# Shaping a nanobody against a plant BAG domain

The target was the BAG domain of BAG family molecular chaperone regulator 7, from Arabidopsis thaliana. The binding site lay mostly on helices, where a hydrophobic patch was bordered by acidic and basic side chains.

Target sequence: DLAIAKTKLKELRASFHNFSYRRLIARDGEERQKFSEKIIVLLLTVDAIEGVDVMVRGAKRSMVDELEAMLDVVDPQP

The binder was a nanobody of 116 residues, which began as: QLQLVESGGGLVQAGGSMRLSCAASGTSSYDIIGWHRQAPGKQRELVAKIYRGYTLYDDSVKGRFTISRDNTKNTVYLQMNSLKVEDTAVYYCAARPRIGSPVDYWGQGTQVTVSS

Folding the sequences together gives this model.
Amino acid sequence: DLAIAKTKLKELRASFHNFSYRRLIARDGEERQKFSEKIIVLLLTVDAIEGVDVMVRGAKRSMVDELEAMLDVVDPQP
Amino acid sequence: QLQLVESGGGLVQAGGSMRLSCAASGTSSYDIIGWHRQAPGKQRELVAKIYRGYTLYDDSVKGRFTISRDNTKNTVYLQMNSLKVEDTAVYYCAARPRIGSPVDYWGQGTQVTVSS
Repeated sequence: DLAIAKTKLKELRASFHNFSYRRLIARDGEERQKFSEKIIVLLLTVDAIEGVDVMVRGAKRSMVDELEAMLDVVDPQP
Repeated sequence: QLQLVESGGGLVQAGGSMRLSCAASGTSSYDIIGWHRQAPGKQRELVAKIYRGYTLYDDSVKGRFTISRDNTKNTVYLQMNSLKVEDTAVYYCAARPRIGSPVDYWGQGTQVTVSS
């Protein structure tokens, strides 16, 4: 579960930092909404990962922090 | 400190409607807030949750229940329509103060009884 989430985060991170993709979502609201929904889905997936282990909790916090930062840029809070 | 107080439960006839309220002081837009329910002899189950305006529902309540949040009142609602006898349960409001947090906060629960 954690490994799958890390792989999906890597894909979203790559897209977020891709110059051509950033230009696409800046001008195309439909594509921007799709990207935001992917971020939200992953956030909820990460939230559902069980574990009290320090390493699991640390990984979840790190992924959540990064995902929320991207979301705040592409779909700011209303 | 995050605190949750449910209200609005009671007795209702099948087919009727009821709105539950959860006063969720100390919450923010970063919280996941949701409703769970526990029928007699059953495990507690998720009914609905809301995060930054995005909502998720258990399949058994889709189209009948609506979760919503009023940030100006720090209140989360569960509007229940087309109620069925099988919706009878104690309904709990729950909040996770941040996505990824290991701790959930729970309200005391409110009884919803649906009679035929």

None of these nanobodies was made or assayed, so all structures and outcomes here are computed predictions. Residues are numbered sequentially along each chain, with no antibody scheme.

At the start, two of the binder's loops, CDR2 and CDR3, made the contacts. CDR2 covered the target's Ile40 and Leu44 and reached its Glu68 and Leu71, while CDR3 lay against the target's Leu43, Asp47, Arg57 and Val64. Each variant added a mutation to the incumbent, the best design so far, and was compared with it.

## The aromatic side chains of CDR2 and CDR1

The variant with phenylalanine in place of the binder's Tyr54, modelled in complex with the target, seemed no different as a binder. Both rings rested on the target's Glu37 and Ile40, suggesting that the hydroxyl at this CDR2 position contributed little. Nearby, the binder's Arg52 traded a salt bridge with target Asp72 for contact with target Ile40. The starting design remained the incumbent.

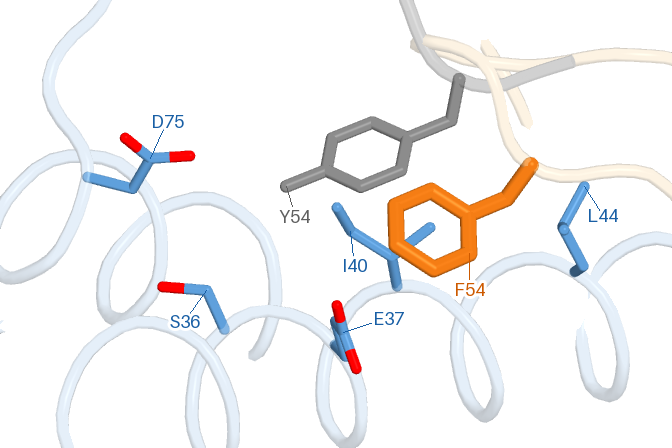
Phenylalanine (orange) in place of the binder's Tyr54 (gray), with target residues in blue, including Glu37, Ile40 and Leu44. Throughout, dashed lines are the polar contacts of just the one model drawn; only those that persist from model to model count as bonds in the text.

With histidine in place of Tyr30 in CDR1, the binder's grip was predicted to stay about the same. Tyrosine had only grazed target Asp72, whereas histidine lay against target Gln77 and Pro78 and hydrogen-bonded to the proline's backbone. The binder's Arg98, however, lost its salt bridges to target Asp65 and Glu68, which may have cancelled any gain. Tyrosine stayed.

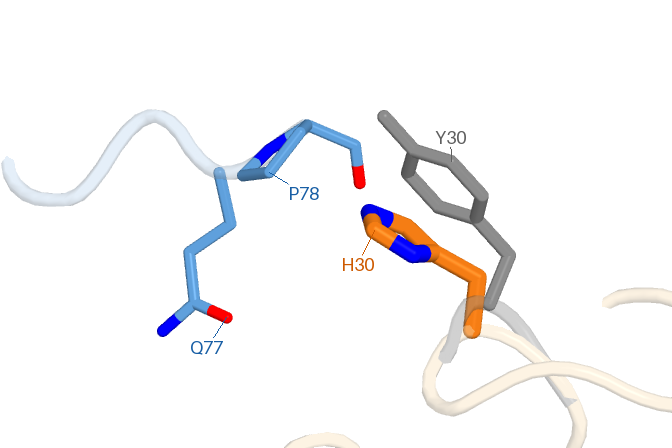
Histidine in place of the binder's Tyr30, with the old binder laid onto the new pose, near target Gln77 and Pro78.

## CDR3 near the target's Arg61, and CDR2 near its Glu37

Aspartate in place of Ser101 in CDR3 left the nanobody binding more tightly, according to the prediction. Serine had made no lasting contact, but aspartate formed a salt bridge with target Arg61, plausibly putting an idle position to work. The binder's Arg52 also gained a salt bridge to target Glu68, while its Ile99 lost contact with target Val64. This variant became the incumbent.

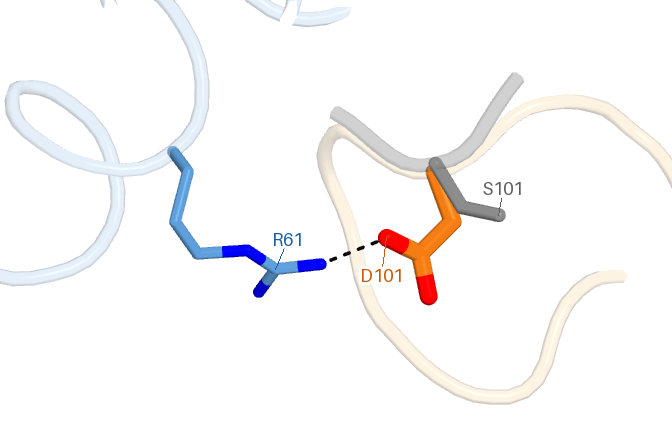
Aspartate in place of the binder's Ser101, shown with target Arg61.

Predicted affinity fell with tryptophan in place of the binder's Tyr54. In the incumbent, tyrosine leaned on target Ile40 alone, and the larger ring spread onto target Ser36 and Glu37 as well. Around target Asp47, the binder's Lys49 lost a salt bridge while its Arg96 gained contacts. The bulky ring may have shifted how the nanobody sat, at a cost that the extra contact did not repay. The mutation was dropped.

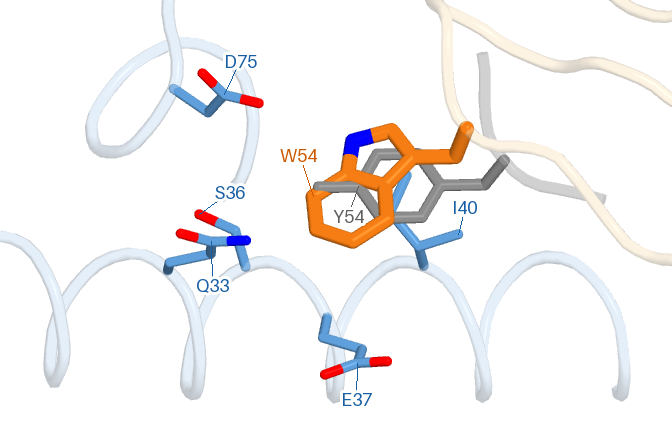
Tryptophan in place of the binder's Tyr54, near target Ser36, Glu37 and Ile40.

Modelled with the target, the variant carrying lysine in place of the binder's Asp101 appeared to be a far weaker binder. It could not be placed reliably on the target, so its contacts were unknown. The likely reason was that reversing the charge removed the salt bridge to target Arg61 and set two positive groups against each other. Aspartate was retained.

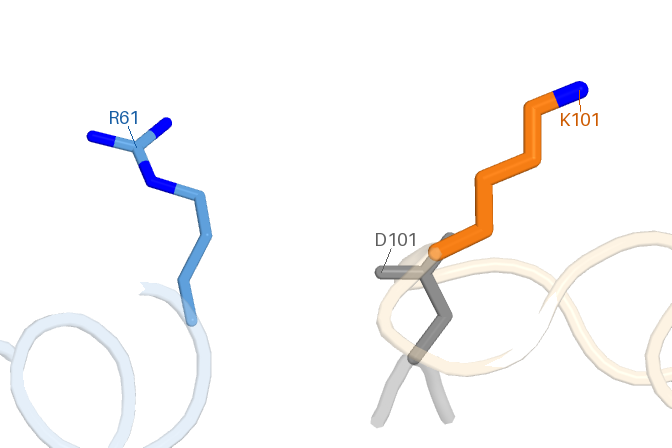
Lysine in place of the binder's Asp101, shown with target Arg61.

Once lysine stood in place of Gly100 in CDR3, the binder's hold was expected to loosen, though with some doubt. Glycine's backbone had hydrogen-bonded to target Asp47, and lysine's bonded to target Arg61 instead. Two salt bridges disappeared, from binder Asp101 to target Arg61 and from binder Arg98 to target Asp65. Glycine permits backbone shapes that other residues resist, so the loop may have depended on it. The incumbent stood.

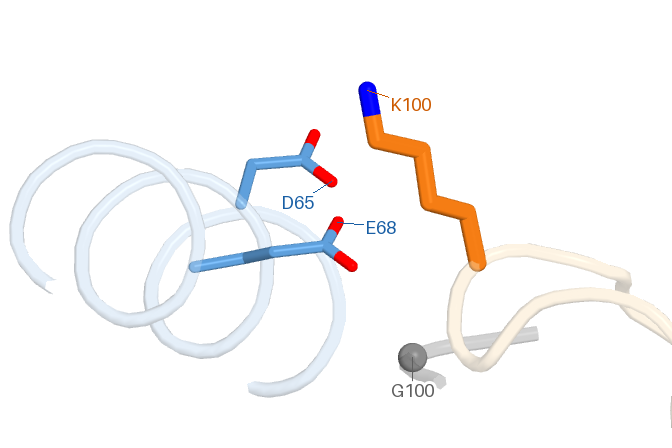
Lysine in place of the binder's Gly100, with the old binder laid onto the new pose, near target Asp65 and Glu68.

Arginine in place of the binder's Tyr54 left it binding about as tightly, as far as the prediction could tell. Arginine kept tyrosine's contact with target Ile40, reached target Leu44 and formed a salt bridge with target Glu37. Yet the bridges from binder Asp101 to target Arg61 and from binder Arg52 to target Glu68 were lost, perhaps offsetting the new pair. The mutation was not kept.

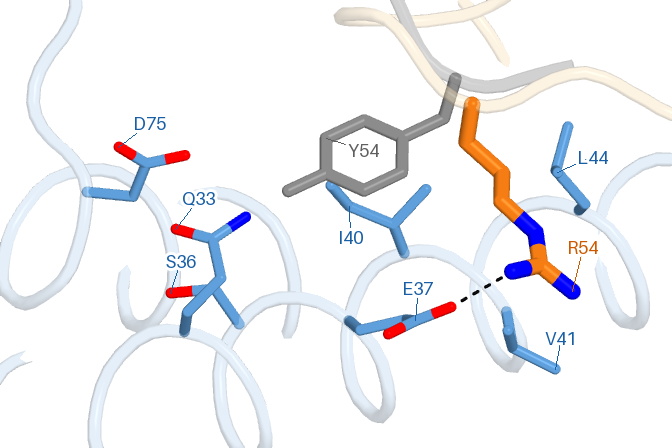
Arginine in place of the binder's Tyr54, near target Glu37, Ile40 and Leu44.

Computed affinity improved with glutamate in place of the binder's Tyr54. Where tyrosine had met only Ile40 on the target, glutamate fitted against Glu37, Ile40 and Val41, despite sharing the charge of Glu37. The binder's Tyr51 gained contact with target Leu44. Its Arg52 gave up salt bridges to target Glu68 and Asp72, but settled on target Ile40 and hydrogen-bonded to the backbone of target Asp75.

Local charge would have argued for arginine over glutamate, so a better fit across CDR2 is a possible explanation, though the contacts did not settle it. Glu54 joined Asp101 in the incumbent.

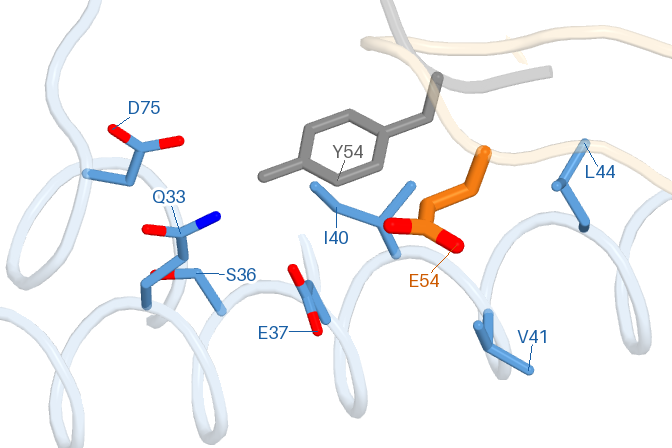
Glutamate in place of the binder's Tyr54, near target Glu37, Ile40 and Val41.

## The target's Asp47 and the hydrophobic patch

The variant with asparagine in place of Arg96 in CDR3 looked like a stronger binder in the modelled complex. A salt bridge to target Asp47 became a hydrogen bond. The binder's Tyr51 gained contact with target Ile40, while its Lys49 and Ile99 drew away from target Leu44. A short, neutral side chain can cost less to immobilize and strip of water than arginine, which may explain the gain. Asn96 was carried forward.

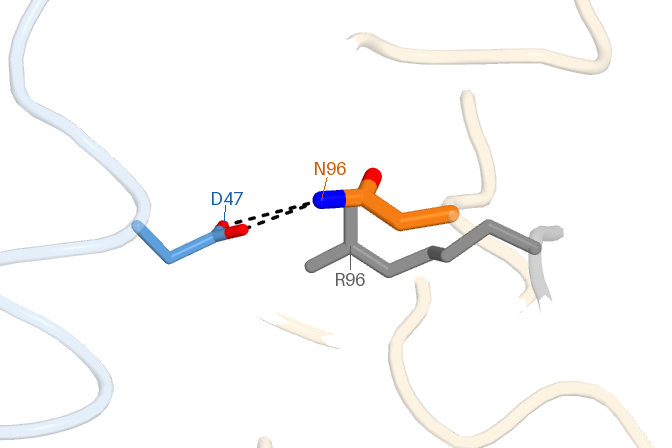
Asparagine in place of the binder's Arg96, shown with target Asp47.

With phenylalanine in place of Tyr51 in CDR2, the binder's grip was predicted to hold steady. The ring still covered the target's Ile40, Leu43 and Leu44, but the hydrogen bond to target Glu68 went with the hydroxyl. That bond was apparently worth little overall, as often happens when water can satisfy both partners. The incumbent was unchanged.

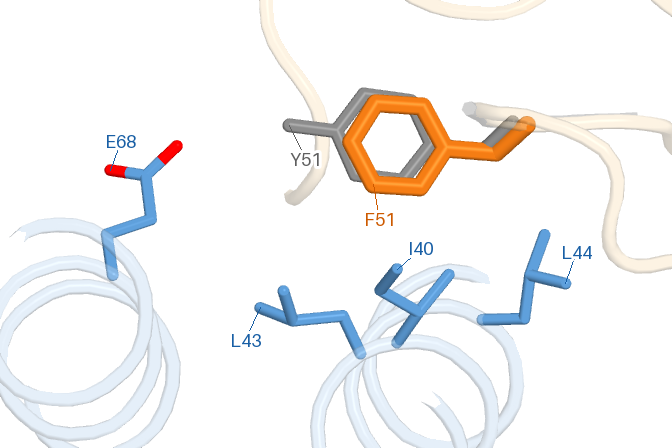
Phenylalanine in place of the binder's Tyr51, near target Ile40, Leu43, Leu44 and Glu68.

By the computed comparison, leucine in place of the binder's Tyr51 left it binding more tightly. Leucine also kept the contacts with target Ile40, Leu43 and Leu44 and lost the bond to target Glu68. In addition, binder Lys49 regained target Leu44, and binder Ile99 touched target Val64 and made a backbone hydrogen bond to target Arg61. Since removing the hydroxyl alone had made no difference, the smaller, branched shape probably let the surfaces sit together better. Leu51 entered the incumbent.

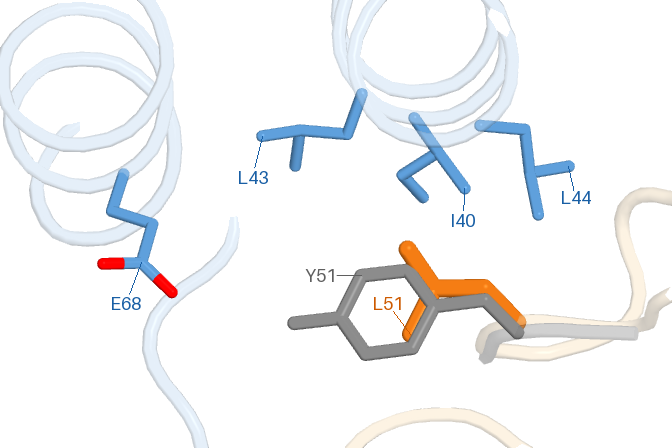
Leucine in place of the binder's Tyr51, near target Ile40, Leu43, Leu44 and Glu68.

## The nonpolar side chains of CDR3

Predicted affinity was probably reduced with valine in place of the binder's Ile99. Valine preserved the contacts with target Leu43, Asp47 and Val64, along with the backbone hydrogen bond to target Arg61, so these offered no clear explanation. Being one carbon smaller, it may have filled the space less snugly. Isoleucine stayed.

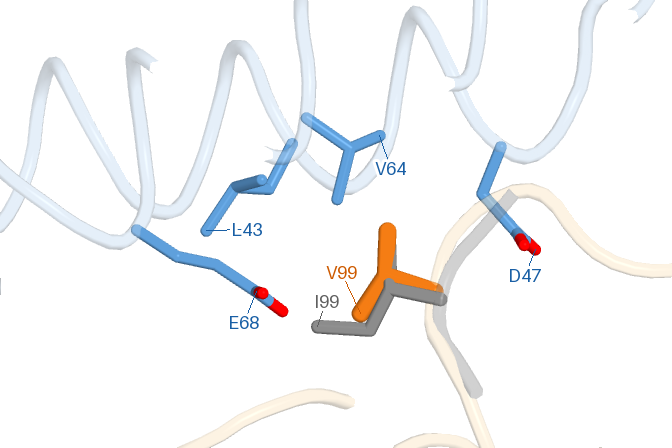
Valine in place of the binder's Ile99, near target Leu43, Asp47 and Val64.

In its modelled complex, the variant with glutamate in place of the binder's Pro102 seemed to bind no differently. Proline had rested against target Arg57, while glutamate only brushed that residue and target Val52, forming no salt bridge despite the opposite charge nearby. At target Asp47, binder Lys49 gained packing and binder Ile99 lost it. The incumbent kept its proline.

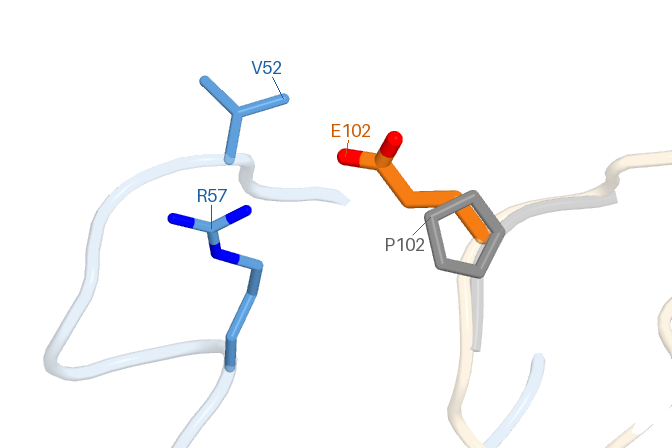
Glutamate in place of the binder's Pro102, shown with target Val52 and Arg57.

## Along the target helix from Glu37 to Asp47

With glycine in place of its Glu54, the binder's hold was predicted to loosen. Glutamate had lain against target Glu37, Ile40 and Val41, whereas glycine scarcely reached target Ile40 and Leu44. Relief from the like-charge pairing apparently did not make up for the lost packing, and neither did a new hydrogen bond from binder Ser29 to target Gln77. Glutamate was retained.

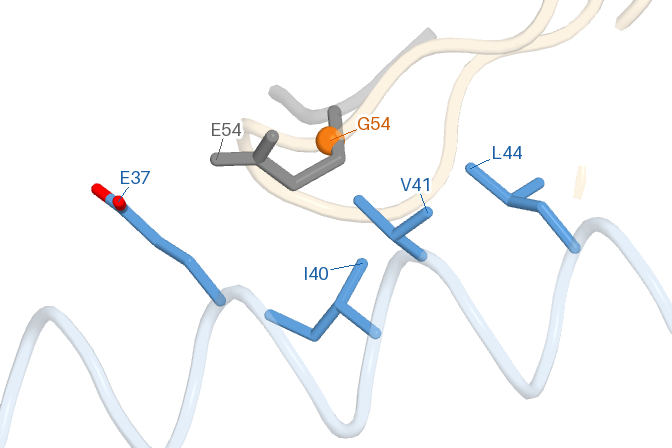
Glycine in place of the binder's Glu54, near target Glu37, Ile40, Val41 and Leu44.

Alanine in place of Ile32 in CDR1 left the nanobody binding about as tightly in the prediction. Isoleucine had touched target Leu44 and Asp47, and alanine made no persistent contact. Among other shifts, binder Arg98 gained salt bridges to target Asp65 and Glu68, so either the lost packing mattered little or it was compensated. The mutation was not adopted.

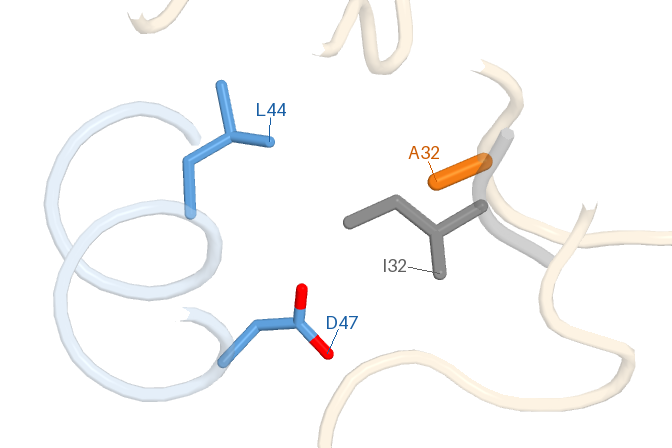
Alanine in place of the binder's Ile32, shown with target Leu44 and Asp47.

## The whole interface

The best design overall carried leucine in place of Tyr51, glutamate in place of Tyr54, asparagine in place of Arg96 and aspartate in place of Ser101. It was predicted to bind far better than the starting nanobody, and its interface was modelled with confidence.

Final sequence: QLQLVESGGGLVQAGGSMRLSCAASGTSSYDIIGWHRQAPGKQRELVAKILRGETLYDDSVKGRFTISRDNTKNTVYLQMNSLKVEDTAVYYCAANPRIGDPVDYWGQGTQVTVSS

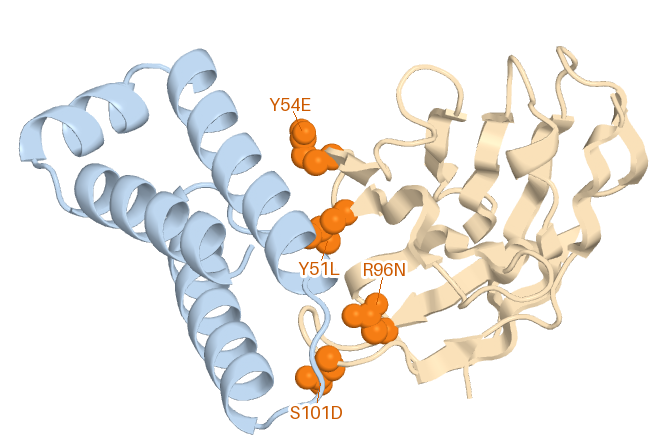
The final complex, with the target in pale blue, the binder in pale orange and the side chains that differ from the start as orange spheres.

In the binder's CDR2, the predictions favored fit over obvious polar pairings. Position 51 did best with leucine, rather than an aromatic ring, on the target's Ile40, Leu43 and Leu44. Position 54 did best with glutamate lying along the target's Glu37, Ile40 and Val41. Phenylalanine and arginine there only matched tyrosine.

In CDR3, they favored a short, neutral hydrogen-bonding residue at position 96 facing target Asp47, and a negative charge at 101 facing target Arg61. Less firmly, they supported keeping isoleucine at 99 against target Leu43 and Val64, and glycine at 100 with its backbone bonded to target Asp47. Binder positions 30, 32 and 102 each tolerated the one substitution tried.

The predictions argued against both tryptophan's bulk and glycine's missing side chain at binder position 54, and most strongly against a positively charged lysine at binder position 101, opposite the target's Arg61.